# Shaping a minibinder against a Bacteroidota sugar epimerase

A tryptophan, flanked on its strand by a threonine and a tyrosine, marked the binding site on the target, a sugar epimerase from Bacteroidota. Around it lay a proline, an isoleucine, several arginines and a short, acidic helix. The binder was a helical protein of 91 residues. All structures and outcomes here were computed, and experiments might tell a different story.

Target sequence: MSKDNLKKKPINSLVGGLAKDARGQIRYVNEFDMSLVKRFYILKNADLSIIRGWRGHKKQQRWFYTLSGSFNIYLVEVDNWITSSRDLSVLKVVSNASDMSLLNVPAGYATAFQALEPDSEILVFADSTIEVGENDDYTWPLNYFNNHKYF

Starting binder: MSMLEELEELIKELEEKMEDPSLSKKEQRLAKSLGNFAAVLIGYLEEYAKKGPEVIKKEVREFLEEQKHEVPPDDYELQKPLVEAFFKSLD

This is the structural model for those sequences.
């Protein structure tokens, strides 16, 4: 076993579904183990020109589920939580309400959000309380990481 | 002592506080928060030669204004005097 595999926290998705009939629809993600979840919130940017970020958590993981519209979600795996490198790679994930998909972002990531449609909303679950989360909250300016090709 | 050296020394002190079990969890959190902010200021110093002091001051002022709405009030109150010292060092 290589020392380089000591810790690995992959981004992943849980694919949910949609049940639809004459009464309407129910969207669900039945495989989501919510026993870890301590809080949630809903994010809506003021308009399409806004990119909200960078905000990161060393210990907290998050789950994102787009309720309406769509987002670019930009992700950076942070190397050092005090003197973060500026040239870290940026991953872009497109999250659409029509995906019925819950994106899990492990601890150790910074994120930024850009709505792609008017009135887009994204539900965010977190595995820490607000009090614990405030102890684990890091921010950077929008132009901090190697995000030039996106914004 | 240069602003870069002052920021580096501050970060070193804050790294010790972040893990100091004799400090409260709030004190450890504030050390983490201020350390993160100080590191961002070092990033701005690295861009000084390209952008000059007025652009740097503007960008830092905008970031501090974002912080007012994104971090708890105690964190923001620690950031303000550090930004004032940082601006003075660019004069």
């Amino acid at each position: 076993m290589s020392k380089d595999n000591l810790k690995k926290k992959p981004i992943n998705s849980l694919v949910g579904g949609l049940a639809k009939d004459a009464r309407g629809q129910i969207r669900y993600v039945n495989e989501f183990d919510m026993s870890l979840v301590k809080r949630f919130y809903i994010l809506k940017n003021a308009d399409l020109s806004i990119i909200r970020g960078w905000r990161g958590h060393k210990k907290q993981q998050r789950w994102f589920y787009t309720l309406s519209g769509s987002f670019n979600i930009y992700l950076v795996e942070v190397d050092n939580w005090i003197t973060s490198s500026r040239d870290l790679s940026v991953l872009k994930v497109v999250s659409n309400a029509s995906d019925m998909s819950l994106l899990n972002v492990p601890a150790g990531y910074a994120t930024a959000f850009q709505a792609l449609e008017p009135d887009s909303e994204i539900l965010v679950f977190a595995d820490s309380t607000i009090e614990v989360g405030e102890n684990d909250d890091y921010t950077w300016p929008l132009n901090y990481f190697n995000n030039h090709k996106y914004f | 002592m240069s602003m870069l050296e002052e920021l580096e020394e501050l970060i070193k002190e804050l790294e010790e506080k972040m893990e100091d079990p004799s400090l409260s969890k709030k004190e450890q959190r504030l050390a983490k928060s201020l350390g993160n902010f100080a590191a961002v200021l070092i990033g701005y110093l690295e861009e000084y030669a390209k952008k000059g002091p007025e652009v740097i001051k503007k960008e830092v002022r905008e970031f501090l204004e974002e912080q007012k709405h994104e971090v708890p009030p105690d964190d923001y109150e620690l950031q303000k005097p550090l930004v004032e010292a940082f601006f003075k060092s660019l004069d």

At the outset, the binder's second helix lay across target Tyr138, Trp140 and Pro141. Its third helix reached Thr139, Arg52 and Arg55, and its first met Ile82. Each variant was built from, and compared with, the leading design at the time, called the parent.

## 1. Glu15 and Glu70

The first variant had isoleucine in place of Glu15 and aspartate in place of Glu70. Binder Glu15 had only grazed target Ile82, while Glu70 had formed salt bridges with Arg52 and Arg55 and a backbone hydrogen bond to Arg55.

It outperformed the starting design in silico by a wide margin and became the parent. Ile15 settled against Ile82. Asp70 kept the backbone bond but lacked the salt bridges in this model, and binder Glu59 gained a hydrogen bond to target Asn143. Removing a charge beside the nonpolar Ile82 may have helped, but neither swap could be credited alone.

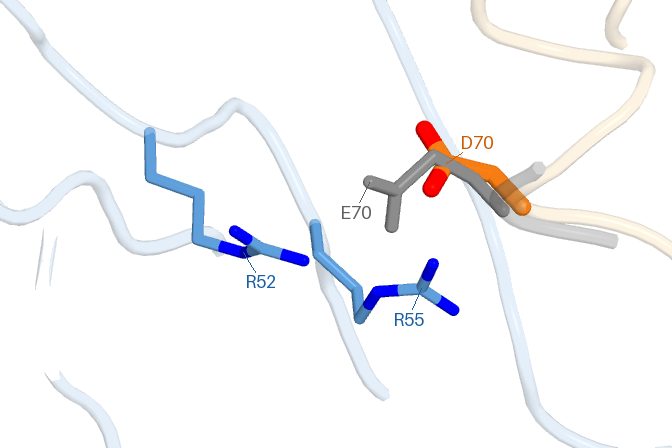
Aspartate in place of Glu70 near target Arg52 and Arg55, with the old side chain gray, the new one orange and target residues blue. Dashes in these pictures mark polar contacts in a single prediction; the text follows the consensus of the predictions, so the two can differ.

## 2. Lys32 and Asp70

Arginine in place of Lys32 was combined with phenylalanine in place of Asp70. The lysine had rested on target Tyr138, and the aspartate had made the backbone bond to Arg55.

This pair came out far behind in the prediction. Arg32 spread over Asn135, Asp136 and Tyr138 and hydrogen-bonded to the backbone of Glu134 and Asn135, whereas Phe70 merely brushed Arg52, Arg55 and Asp137. Losing the backbone bond and the negative charge at position 70 was a plausible cause, though Arg32 may have shared the blame.

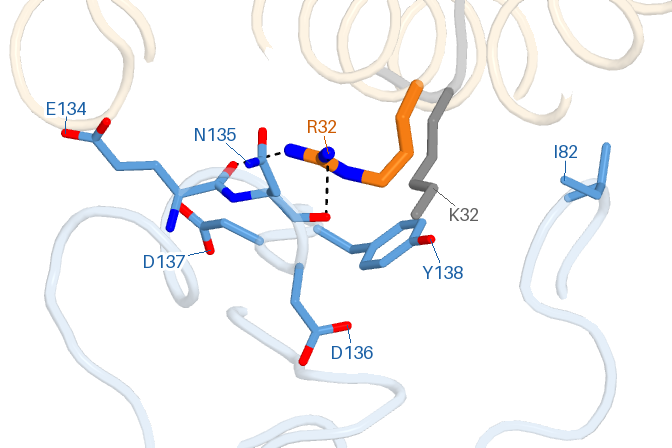
Arginine in place of Lys32, shown with target Ile82 and Glu134 through Tyr138.

## 3. Ile11

Alanine was put in place of Ile11, a first-helix residue in light contact with target Ile82 and Thr83.

The variant underperformed in silico. Ala11 made no lasting contact with the target. The larger side chain may have helped shelter Ile82 or supported the packing of the binder's own helices.

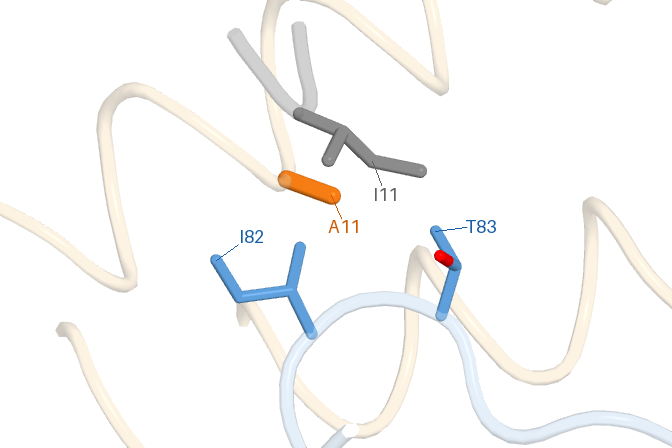
Alanine in place of Ile11, with target Ile82 and Thr83.

## 4. Asn36

Binder Asn36, on the second helix, lay against target Tyr138 and hydrogen-bonded to the backbone of Thr139. This variant had tyrosine in its place.

It fell far behind the parent in the prediction, and the complex could not be modelled with confidence. A short amide is well suited to pairing with a strand's backbone, and a bulky ring probably could neither fit there nor make that bond.

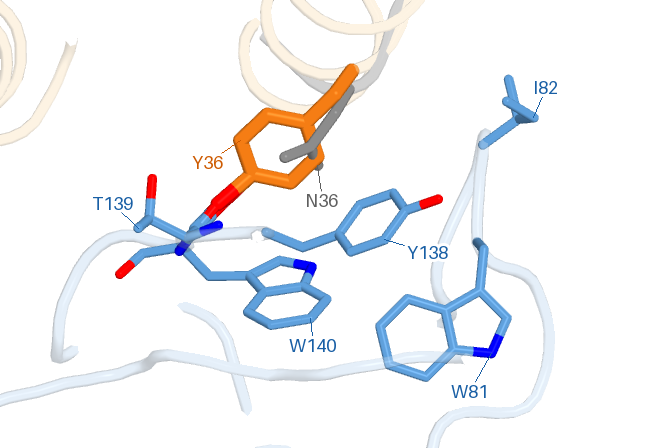
Tyrosine in place of Asn36, with target Trp81, Ile82, Tyr138, Thr139 and Trp140.

## 5. Glu47

Serine in place of Glu47 altered a second-helix residue that had formed a salt bridge with target Arg86.

In silico, the variant underperformed. Ser47 had no stable partner on the target, although binder Phe63 gained contact with Thr139. Short and uncharged, serine presumably could not replace the acid's attraction to the arginine.

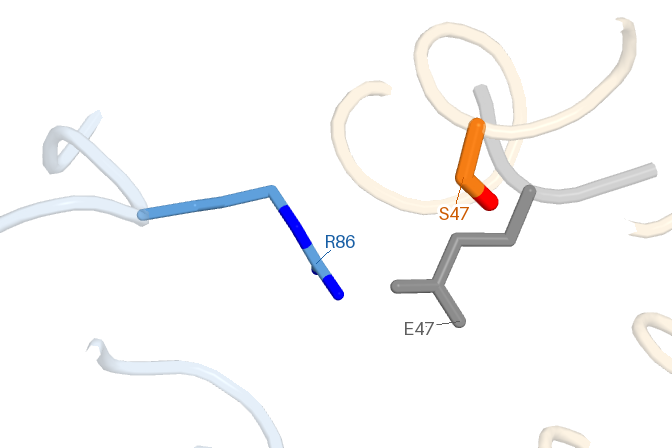
Serine in place of Glu47, with target Arg86.

## 6. Asp70

Here tryptophan stood in place of Asp70, the third-helix residue with a backbone bond to target Arg55.

The result was far behind in the prediction, with no reliable placement of the binder. Because this swap came alone, it showed that a large ring at position 70 could be damaging by itself. The neighboring arginines likely suited a compact acid better.

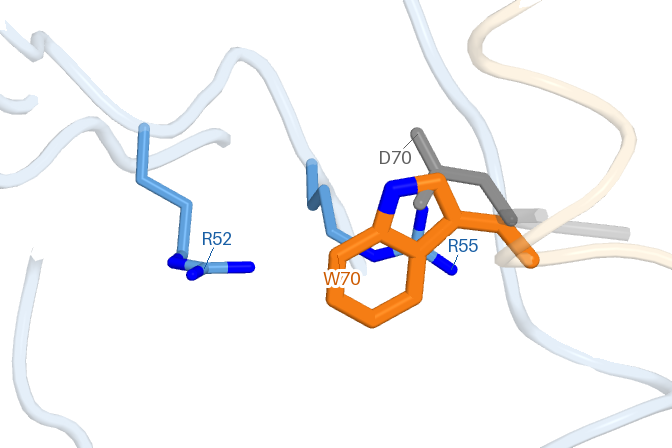
Tryptophan in place of Asp70, with target Arg52 and Arg55.

## 7. Asp70 and Leu78

Tyrosine in place of Asp70 came with glutamine in place of Leu78. Asp70 had its backbone bond to target Arg55, while Leu78, on the fourth helix, had no regular contact with the target.

Together they underperformed in silico. Tyr70 only skimmed Arg52, the backbone bond was gone, and Gln78 also stayed clear of the target. This fitted the other aromatic swaps at position 70, although Gln78 might have disturbed the binder's fold.

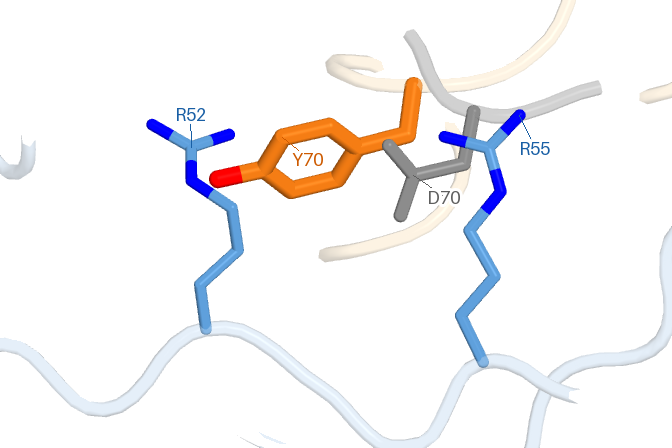
Tyrosine in place of Asp70, with target Arg52 and Arg55.

## 8. Gly35

Alanine in place of Gly35 added a methyl group where the second helix had made only faint contact with target Ile82.

The variant came out far ahead in the prediction and took over as parent. Ala35 nestled against Ile82. The methyl probably filled a small nonpolar gap, and it may also have steadied the helix, since alanine favors helices more than glycine does.

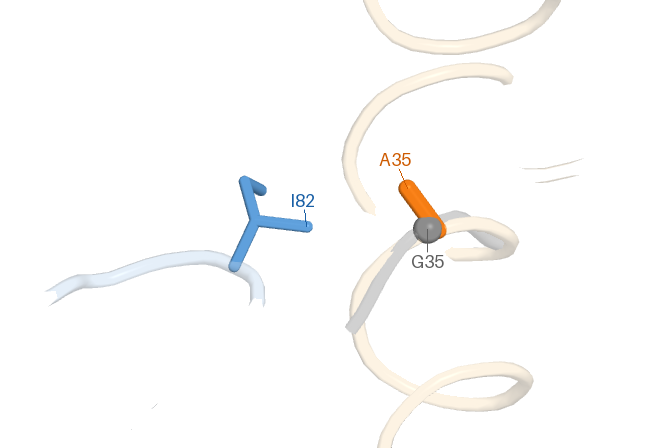
Alanine in place of Gly35, with target Ile82.

## 9. Val40

Binder Val40 sat against target Trp140 and Pro141. Isoleucine in its place lengthened the side chain by one carbon.

This swap underperformed in silico. Ile40 kept those contacts and reached Tyr144, but binder Asn36 lost its contact with Tyr138 and its bond to the Thr139 backbone. The extra bulk may have nudged the helix away from the strand, costing more than it gained.

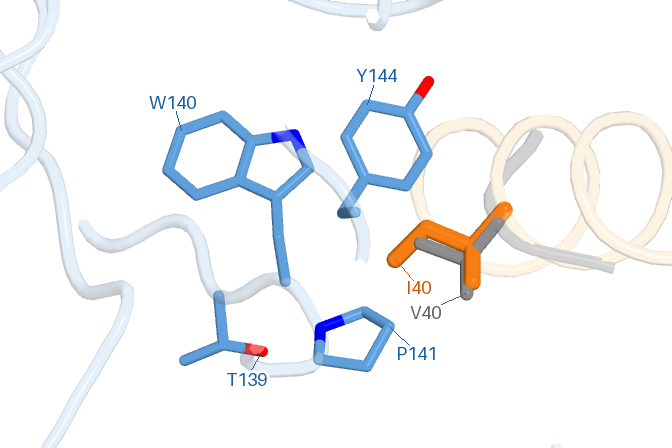
Isoleucine in place of Val40, with target Thr139, Trp140, Pro141 and Tyr144.

## 10. Gly43

Phenylalanine went in place of Gly43, a second-helix residue that had scarcely met target Arg86.

It outperformed the parent in silico and was carried forward. The ring lay against Arg86, Pro141, Asn143 and Tyr144, while the hydrogen bond from binder Glu59 to Asn143 disappeared. There was apparently room here, and aromatic rings pair well with proline, tyrosine and the flat end of arginine.

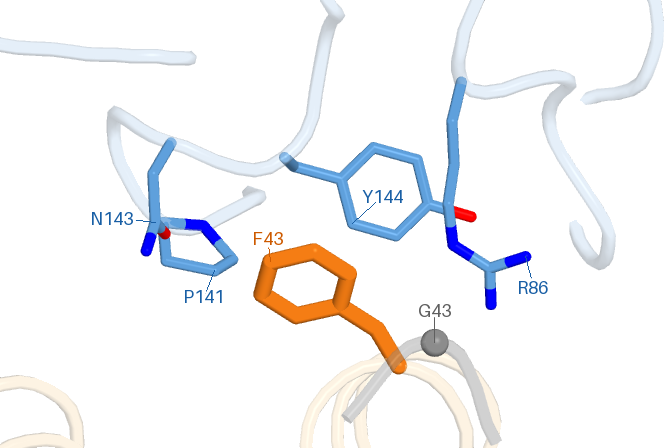
Phenylalanine in place of Gly43, with target Arg86, Pro141, Asn143 and Tyr144.

## 11. Tyr48

This variant carried alanine in place of Tyr48, a second-helix residue with no persistent target contact.

It came out about level in the prediction, and the parent was kept. Ala48 did not engage the target either, suggesting that the ring contributed little to the interface.

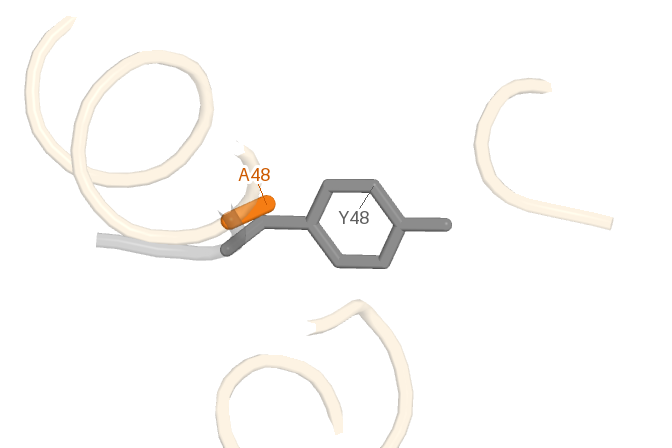
Alanine in place of Tyr48, with no target residue close enough to be drawn.

## 12. Glu46

In the parent, binder Glu46 formed a salt bridge with target Arg86. Glutamine in its place kept the shape and removed the charge.

In silico, the two designs performed much alike, so Glu46 stayed. Gln46 only grazed Arg86. The bridge seemed dispensable, perhaps because Phe43 already covered the arginine and Glu47 remained nearby.

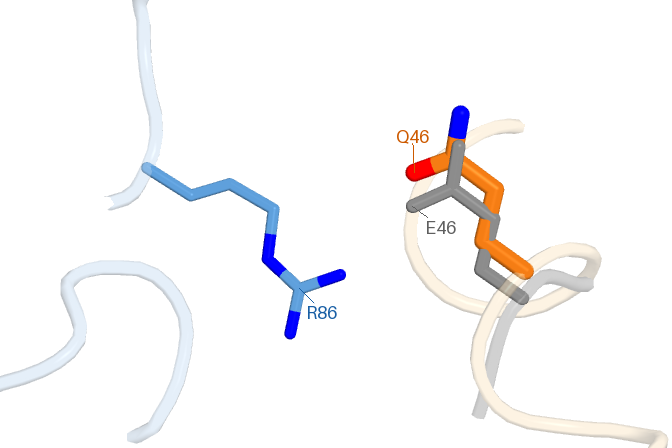
Glutamine in place of Glu46, with target Arg86.

## 13. Phe63 and Pro72

Tyrosine in place of Phe63 was paired with lysine in place of Pro72. Phe63, on the third helix, had covered target Thr139, Trp140 and Pro141, and Pro72, in a loop, had leaned on Glu134.

The prediction put this variant roughly even with the parent, and it was not adopted. Tyr63 stayed against Trp140 and Pro141 and hydrogen-bonded to Thr139 and to the backbone of Thr139 and Trp140. Lys72 formed a salt bridge with Glu134. The new contacts did not explain the lack of gain, though polar groups must give up water to pair.

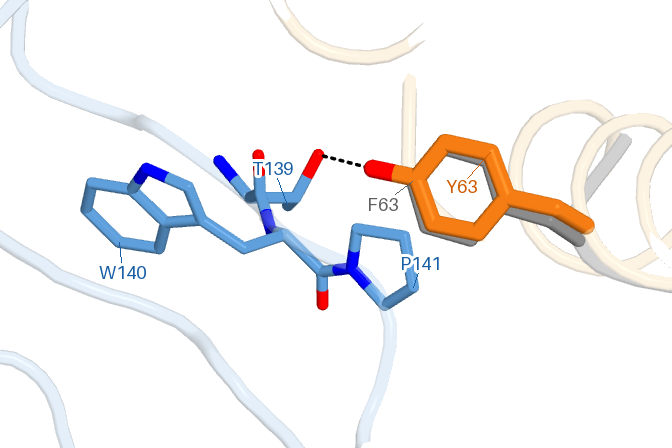
Tyrosine in place of Phe63, with target Thr139, Trp140 and Pro141.

## 14. Ile15

Glutamine was tried in place of Ile15, which lay against target Ile82.

The variant matched the parent fairly closely in silico, and Ile15 was retained. Gln15 also rested on Ile82, so an uncharged side chain with enough reach appeared sufficient, even a polar one.

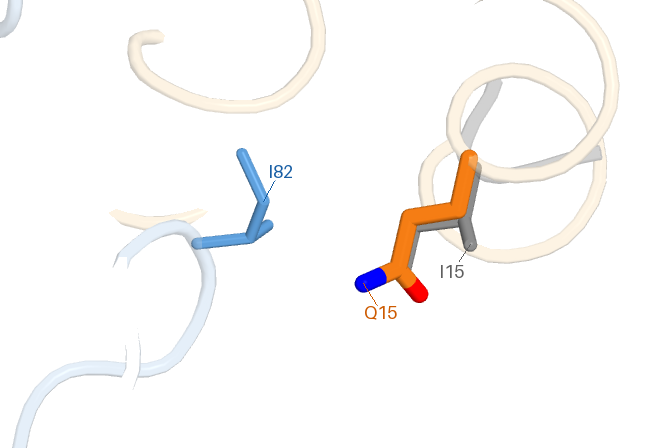
Glutamine in place of Ile15, with target Ile82.

## 15. Ala39

Serine in place of Ala39 added a hydroxyl to a second-helix residue that lightly touched target Ile82.

The variant came out neither clearly ahead nor behind in the prediction, leaving the parent unchanged. Ser39 hydrogen-bonded to the backbone of Ile82, a gain perhaps offset by serine's weaker preference for helices.

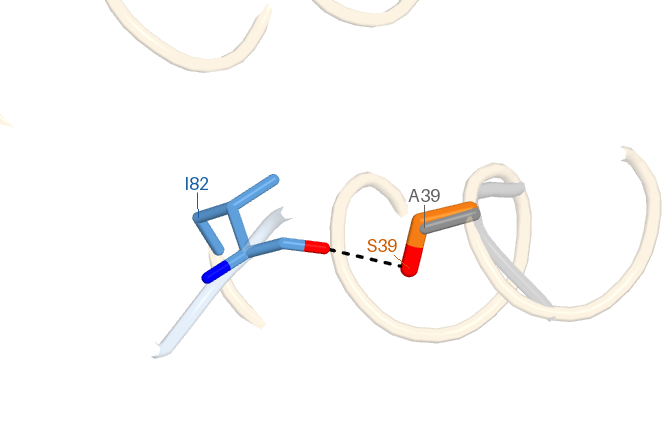
Serine in place of Ala39, with target Ile82.

## The final design

The best design was variant 10, which carried Ile15, Ala35, Phe43 and Asp70. It far outperformed the starting binder in silico, and its interface was modelled with confidence. In that model, Asp70 did form a salt bridge with target Arg52.

Final binder: MSMLEELEELIKELIEKMEDPSLSKKEQRLAKSLANFAAVLIFYLEEYAKKGPEVIKKEVREFLEEQKHDVPPDDYELQKPLVEAFFKSLD

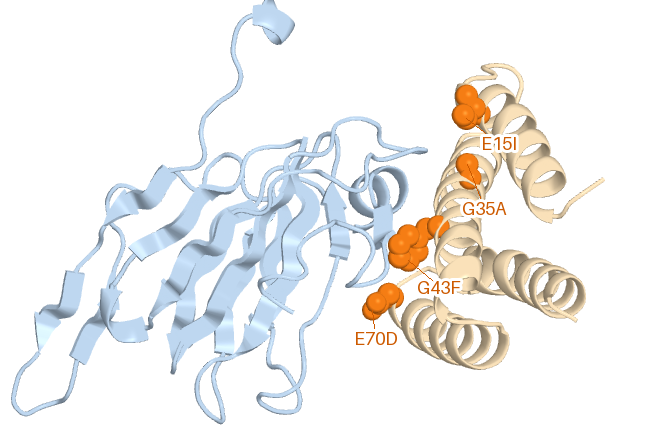
The final complex, with the target pale blue, the binder pale orange and side chains that differ from the start as orange spheres.

## What the target wanted from a binder

Around target Ile82, the predictions favored close, uncharged packing: alanine at binder position 35, isoleucine or glutamine at 15, and isoleucine over alanine at 11, with Met18 alongside.

Along the strand from target Tyr138 to Trp140 and on to Pro141, they favored keeping Asn36 for its backbone bond and Val40 for its modest size. Lys32, Tyr44, Phe63 and Gln67 completed that surface. The place for added bulk was position 43, where phenylalanine spanned target Arg86, Pro141, Asn143 and Tyr144.

Near the target's arginines, the predictions favored a small acid at position 70 and glutamate over serine at 47, while the charge at 46 was optional. They argued against aromatic rings at 70, tyrosine at 36 and isoleucine at 40, and gave no clear reward for extra polar contacts at 39, or at 63 and 72 together.